The target was preprotein translocase subunit YajC from Enterococcus faecalis.

Target sequence: MLLCIFICFVHKKSKKKERQDFLNNLQPGDAVVTIGGLHGVISEISSDKKKVTLDYEGAFFDFDQQSIRAKK

Starting minibinder sequence: MKEFEKYAKKAKKAKTVEEAKKLVDEFHKQLIKFYEQNPDDEISERERAFFSSIDEAIVKKLKKLLKLEKANS

The predicted pose of the binder on its target:
């Protein structure tokens, strides 16, 4: 009983680390999808990495880094 | 799902680039919470398409507002 609860807690923390590693590895030129499902290409990433500029159909939009869900 | 419908409606009413940017930021923050509570294997294709339609509505509004700012400058 207690061991199962503890393992679930550790598993949740590991998923948060994986997401942060993913966000840290984003680079200009990456094809990505937003958390909402919008597909775009990263044009720029701010120096503090908190702002990501996406190229969507030739228009450029600034998103928070947390808005990027996945590559491709 | 119904709590996310407001974002598409608000996108139609946005008057400035700043308003539309705030709206997409709020939408994405709520989606992050939603996905944390609902693992990917429990989220249907219909739900993903609904979220994508909202994201597109906001971004298309942003595109229009940016074009209007260029035309006026």

All structures and effects on binding described here were computed, and none has been tested by experiment.

## Trial 1: S52Y+L62M

The double swap S52Y+L62M was strongly favored by the calculation, and the variant replaced the starting design as the incumbent. In the binder's third helix, Ser52 had offered only a backbone hydrogen bond to target Gly36. Tyr52 kept that bond and lay against target Gly37 and Leu38, plausibly because glycine leaves backbone exposed for a ring to cover. Met62, like the leucine before it, touched target Phe61. Elsewhere, binder Lys21 engaged target Asp62, and binder Glu56 reached target Leu38. Neither swap was tried alone, so the credit could not be divided.

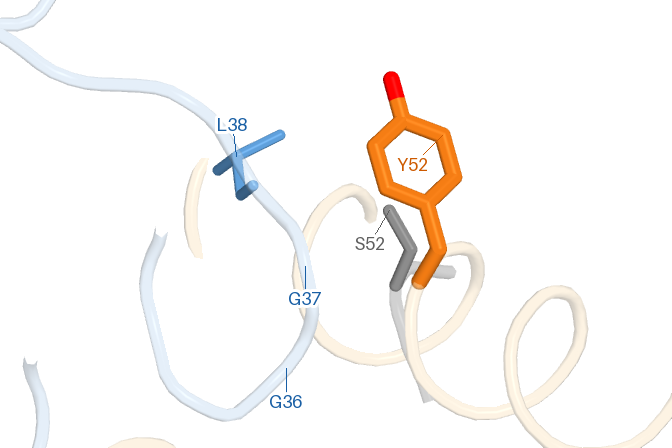
S52Y is shown with the old side chain in gray, the new one in orange, and target Gly36, Gly37 and Leu38 in blue. Dashes in these pictures mark polar contacts in a single prediction; a bond that most other predictions lack is treated as absent in the text.

## Trial 2: L31S+Y35F

L31S+Y35F was predicted to be severely damaging. In the binder's second helix, Leu31 and Tyr35 had both rested against target Ile35. The variant could not be placed reliably on the target, leaving no new contacts to interpret. A small polar serine may have deprived Ile35 of hydrophobic cover, although this trial could not separate the two swaps.

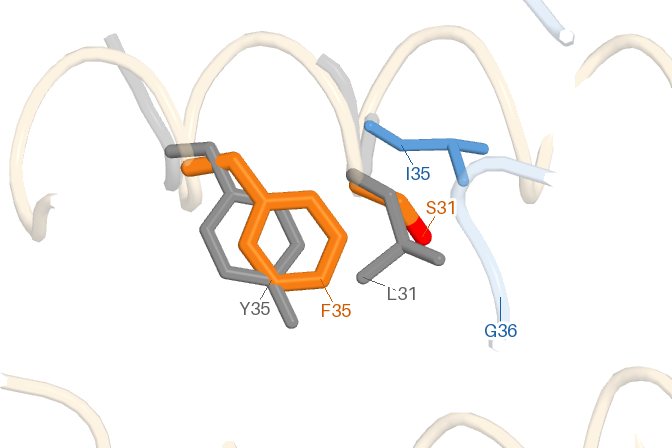
L31S+Y35F is overlaid on the incumbent's pose beside target Ile35 and Gly36.

## Trial 3: F51P+E56D

With F51P+E56D, predicted affinity decreased sharply. Binder Pro51 sat against target Gly36, which Phe51 had only grazed, while position 56 exchanged contact with target Leu38 for a hydrogen bond to target Tyr56. However, binder Tyr52 lost its bond to Gly36 and its contact with Leu38, and binder Asp55 lost its bond to the Leu38 backbone. Proline lacks the amide hydrogen that helices rely on and may have distorted the third helix, but the shorter acid could also have contributed.

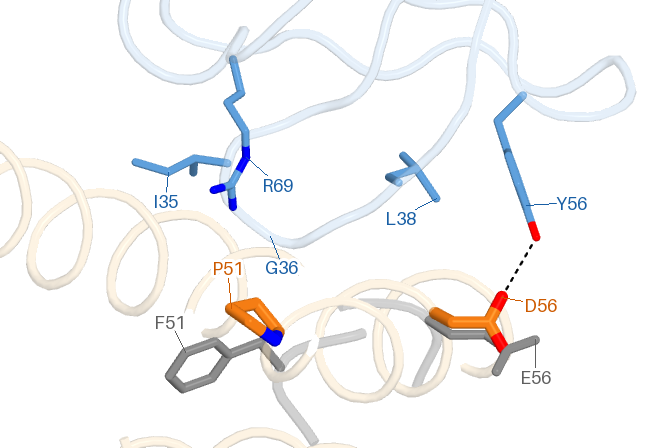
F51P+E56D appears with target Ile35, Gly36, Leu38, Tyr56 and Arg69.

## Trial 4: I32S

I32S underperformed the incumbent in silico. Ile32, in the binder's second helix, had leaned on target Ile35 and Gln66, whereas serine scarcely reached Ile35. Contacts also shifted along the third helix, but the simplest explanation was the loss of nonpolar surface beside a hydrophobic target residue.

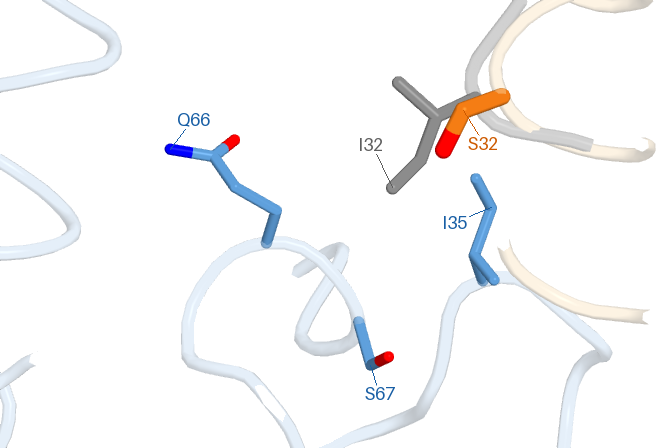
I32S is seen next to target Ile35, Gln66 and Ser67.

## Trial 5: H28F+L31A

The pair H28F+L31A was heavily disfavored by the calculation. Binder His28 had nestled among target Thr34, Ile35, Phe63 and Ser67, forming a hydrogen bond with the serine. A phenylalanine side chain cannot make that bond, and alanine at binder position 31 would offer target Ile35 less surface than leucine. Either loss might have mattered, but no dependable arrangement of the complex emerged.

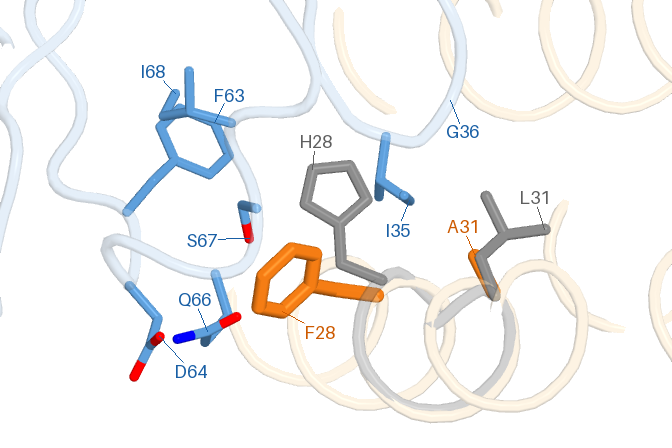
H28F+L31A is superimposed on the incumbent's pose among target Ile35, Gly36, Phe63, Asp64, Gln66, Ser67 and Ile68.

## Trial 6: L31F

The single swap L31F was far inferior by the score. Binder Leu31 had contacted target Ile35, and once again its replacement left the binding geometry uncertain. Since phenylalanine is also hydrophobic, the position appeared to select for size and shape. The serine and alanine variants agreed with that reading, though each had carried a second swap.

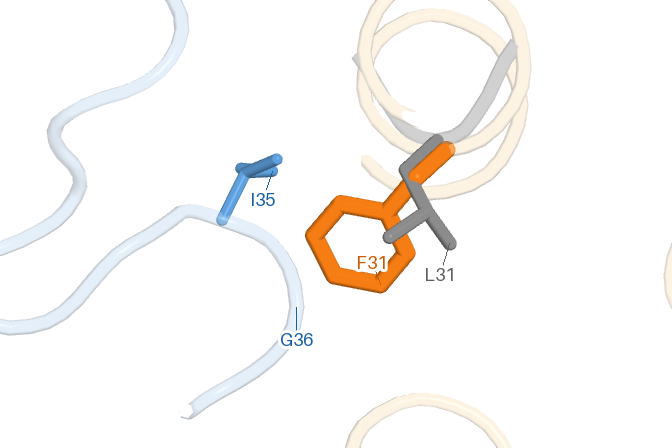
L31F is laid onto the incumbent's pose near target Ile35 and Gly36.

## Trial 7: M62Y

M62Y decreased predicted affinity. Binder Tyr62 retained the methionine's contact with target Phe61 and added a hydrogen bond to the backbone of target Phe60. Nearby, binder Lys63 left Phe61 for target Ala59 and the Glu57 backbone, while binder Leu66 lost touch with both Ala59 and Phe61. The rigid ring may have cost more in neighboring packing than its hydrogen bond returned.

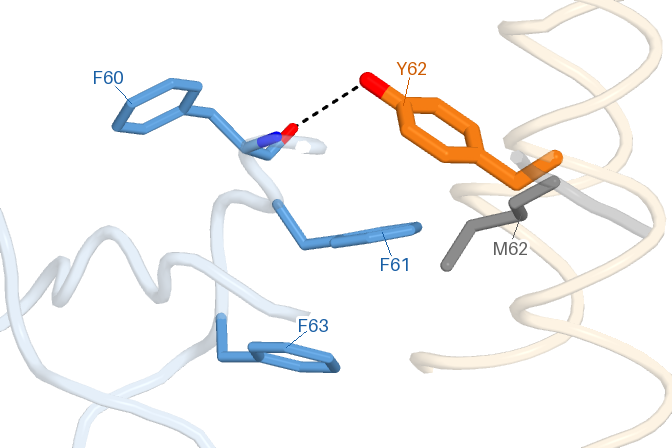
M62Y is drawn with target Phe60, Phe61 and Phe63.

## Trial 8: H28M+M62D

H28M+M62D underperformed by a wide margin in silico. No trustworthy model of the complex was obtained, so any explanation rested on the old contacts. Methionine would probably forfeit the hydrogen bond from binder His28 to target Ser67, and aspartate would bring a charge against the nonpolar ring of target Phe61. Their separate effects remained unknown.

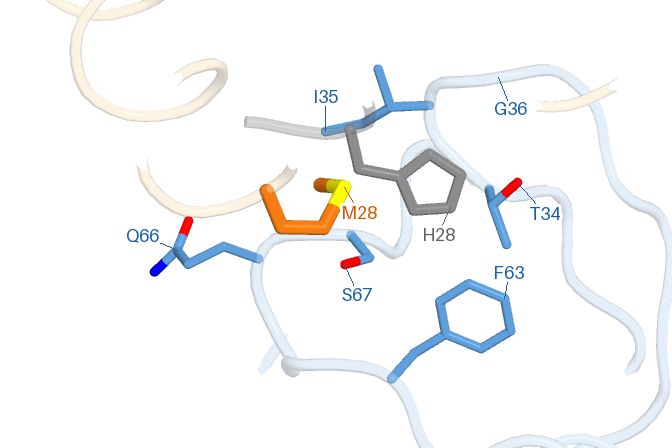
H28M is shown amid target Thr34, Ile35, Gly36, Phe63, Gln66 and Ser67.

## Trial 9: K63I

K63I was predicted to be advantageous and was carried forward in the new incumbent. Lys63, in the binder's third helix, had formed a salt bridge with target Glu57 and touched target Phe61. Isoleucine instead settled against target Tyr56. Exposed salt bridges often yield little because water already solvates both charges well, so a compact hydrophobic contact may have been worth more here.

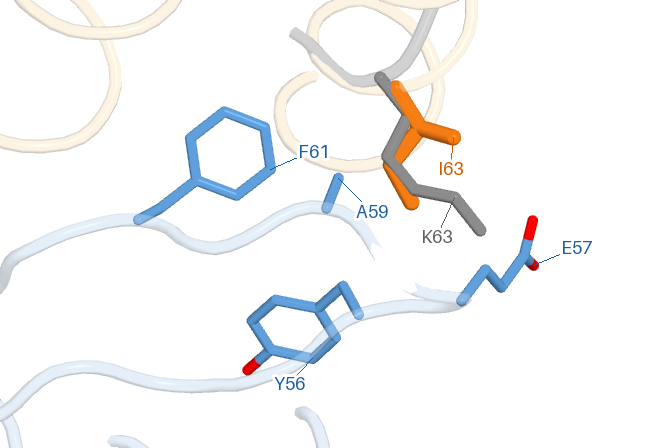
K63I appears alongside target Tyr56, Glu57, Ala59 and Phe61.

## Trial 10: Y52F

Y52F left predicted affinity essentially unchanged, and the incumbent kept its tyrosine. Binder Phe52 preserved the backbone bond to target Gly36 and the packing against Gly37 and Leu38, although binder Asp55 lost its bond to the Leu38 backbone. The comparison suggested that the hydroxyl added little to whatever the ring supplied.

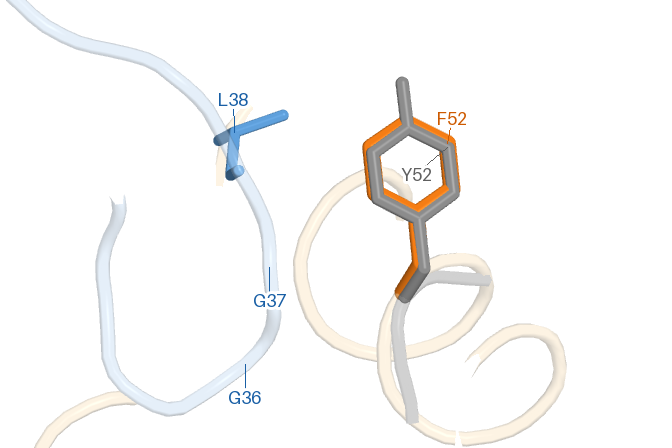
Y52F is pictured with target Gly36, Gly37 and Leu38.

## Trial 11: I63Y

The calculation disfavored I63Y. Binder Tyr63 reached further than isoleucine, touching target Tyr56, Glu57, Ala59 and Phe61 and hydrogen bonding to the Glu57 backbone. Meanwhile, binder Asp55 lost its packing against target Leu38, and binder Leu66 parted from target Ala59. The bulky ring may have improved its own surroundings at the expense of the helix's overall fit.

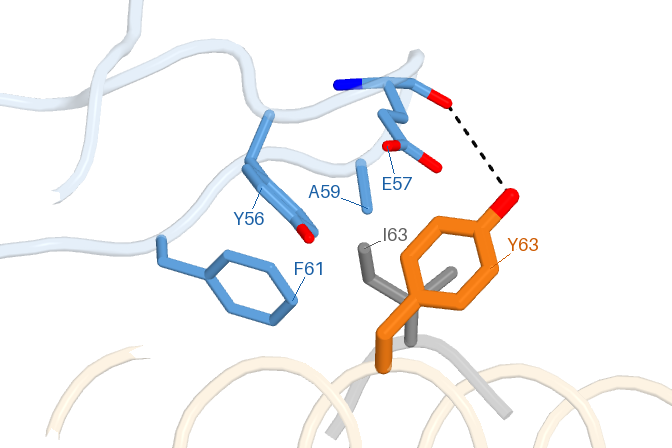
I63Y is displayed beside target Tyr56, Glu57, Ala59 and Phe61.

## Trial 12: M62K

M62K brought a large decrease in predicted affinity. Lysine still lay against target Phe61, but binder Lys21 and Asp55 lost their hydrogen bonds to the target backbone at Asp62 and Leu38, respectively. Lysine and methionine are both long and unbranched, which pointed to the cost of partly burying a charge. The earlier aspartate variant was consistent with this inference.

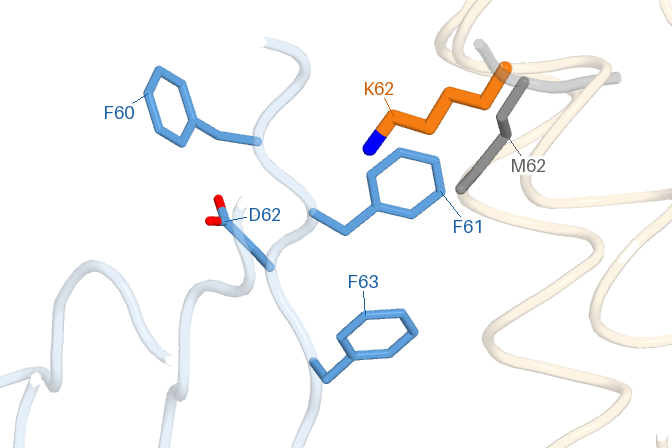
M62K is seen with target Phe60, Phe61, Asp62 and Phe63.

## Trial 13: Y35F

On its own, Y35F was predicted to be tolerated, with no gain to displace the incumbent. Either ring at binder position 35 rested against target Ile35, so the hydroxyl seemed dispensable. This made L31S the likelier source of the damage in trial 2, although the incumbent had since acquired K63I.

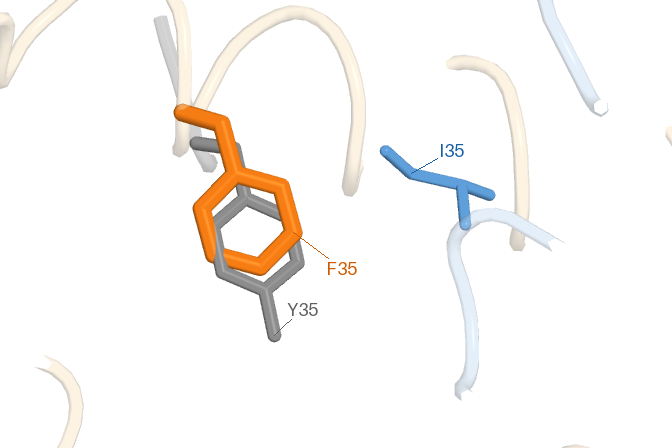
Y35F is shown next to target Ile35.

## Trial 14: L66M

L66M was about level with the incumbent by the score and was not retained. Late in the binder's third helix, Leu66 had touched target Ala59, and the more flexible methionine reached target Phe61 as well. The wider contact brought no evident benefit, perhaps because immobilizing a flexible side chain carries its own cost.

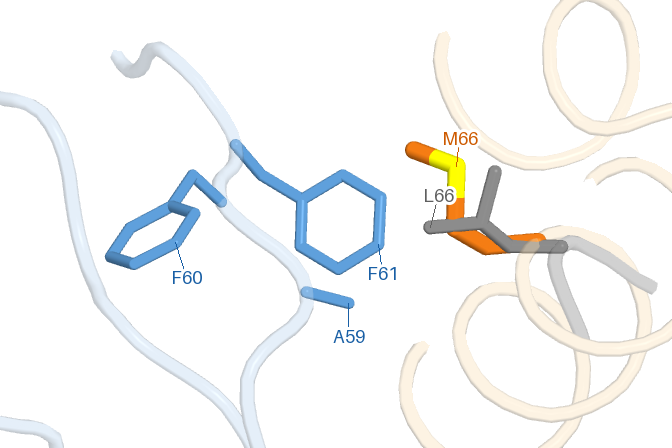
L66M is drawn near target Ala59, Phe60 and Phe61.

## Trial 15: V59I

The calculation was indifferent to V59I, so valine stayed. Both β-branched side chains at binder position 59 met target Leu38 and Tyr56. The extra carbon found no new partner, and binder Asp55 lost its packing against Leu38, suggesting that valine already filled the site adequately.

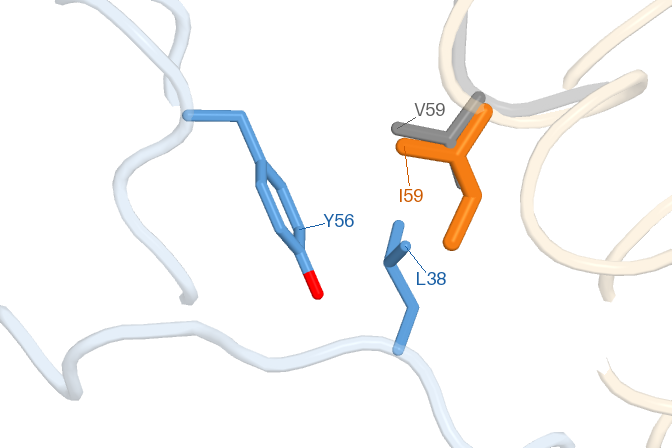
V59I appears with target Leu38 and Tyr56.

## Trial 16: L66A

L66A outperformed the incumbent in silico and took its place. Binder Leu66 had contacted target Ala59, whereas Ala66 contacted target Phe61. A small side chain with high helix propensity may have let this end of the helix sit more comfortably than leucine or methionine did. The contacts alone did not explain the gain.

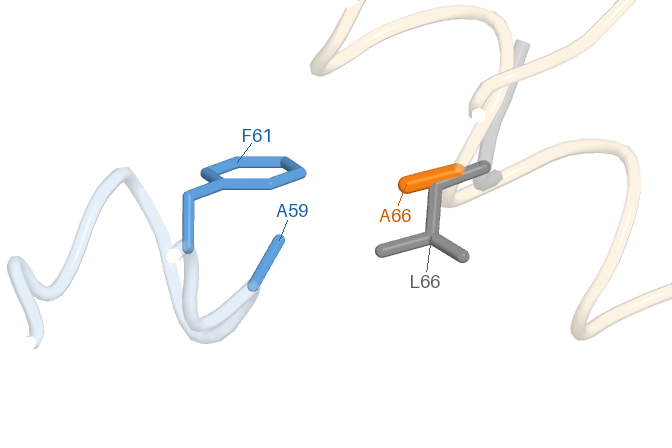
L66A is pictured beside target Ala59 and Phe61.

## Trial 17: E56K

The charge reversal E56K was predicted to be roughly neutral and was not adopted. Binder Lys56 leaned on target Leu38 just as glutamate had, while binder Lys21 lost its packing against target Asp62. Position 56 probably used the aliphatic stem common to both residues, with the terminal charge mattering little.

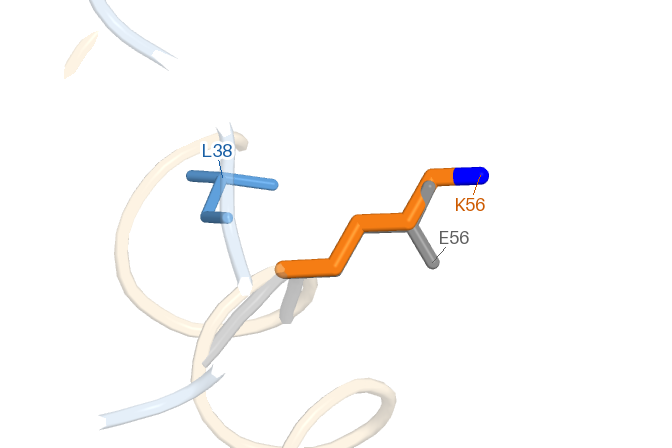
E56K is shown with target Leu38.

## Trial 18: K21L+I32F

K21L+I32F was inferior to the incumbent by the score. Binder Lys21 had lain against target Asp62 and bonded to its backbone, but leucine only brushed it. Binder Phe32 kept contact with target Ile35 and lost Gln66. Among other shifts, binder Asp25 came close to the like charge of target Asp64. Lost polar bonding, an ill-fitting ring or repulsion could each have contributed, and neither swap could be singled out.

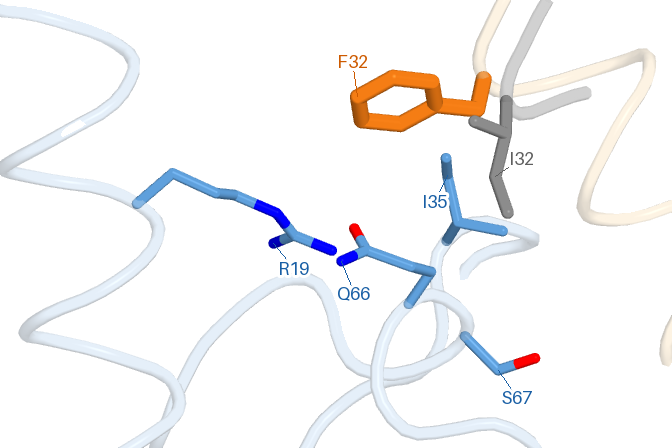
I32F is displayed among target Arg19, Ile35, Gln66 and Ser67.

## Trial 19: K67R

Predicted affinity held about steady with K67R, and the incumbent stood. Lysine and arginine at binder position 67 each formed a salt bridge with target Glu57, although binder Ile63 lost contact with that glutamate in the variant. Either positive group appeared to serve.

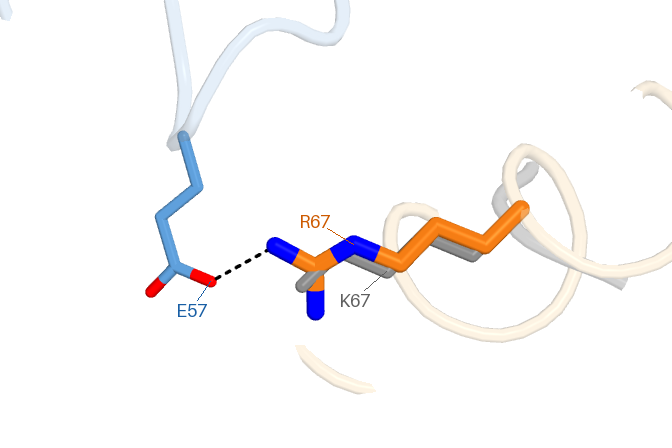
K67R is seen beside target Glu57.

## The resulting design

The best design carried S52Y+L62M+K63I+L66A. It was far superior to the starting design by the score, and its interface was modeled with confidence.

Final sequence: MKEFEKYAKKAKKAKTVEEAKKLVDEFHKQLIKFYEQNPDDEISERERAFFYSIDEAIVKKMIKLAKLEKANS

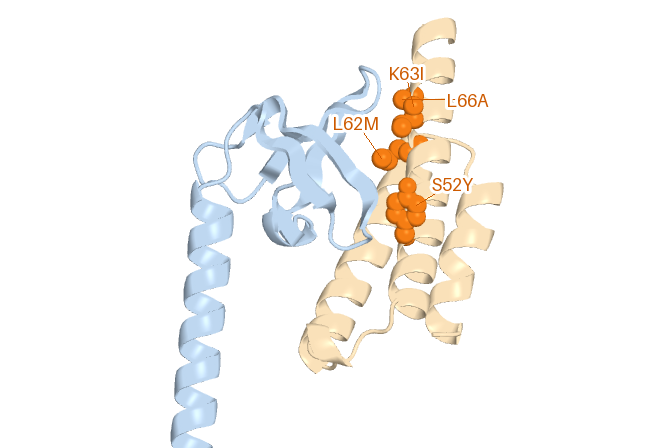
The whole final complex is shown with the target in pale blue, the binder in pale orange, and side chains that differ from the start as orange spheres.

The predictions favored a binder that covered the target's hydrophobic residues with two closely fitted helices. On the binder's second helix, Leu31, Ile32 and an aromatic residue at 35 gathered around target Ile35, while binder Val24 and His28 met target Phe63. Hydrogen bonds ran from binder His28 to target Ser67 and from binder Lys21 to the backbone of target Asp62. Both seemed worth keeping, though these residues were changed only in double swaps.

On the third helix, the favored pattern was an aromatic ring at 52 over target Gly37 and Leu38, binder Asp55 bonded to target Thr34 and the Leu38 backbone, and valine or isoleucine at 59. It continued with methionine at 62 and a small alanine at 66 against target Phe61, and isoleucine at 63 against target Tyr56. Position 56 accepted glutamate or lysine, and position 67 lysine or arginine.

The predictions argued against replacing binder Leu31, shrinking position 32 to serine, putting a charge at 62, placing tyrosine at 62 or 63 and, less certainly, introducing proline at 51. Added contacts were a poor guide to predicted affinity when they came at the expense of those made by neighboring residues.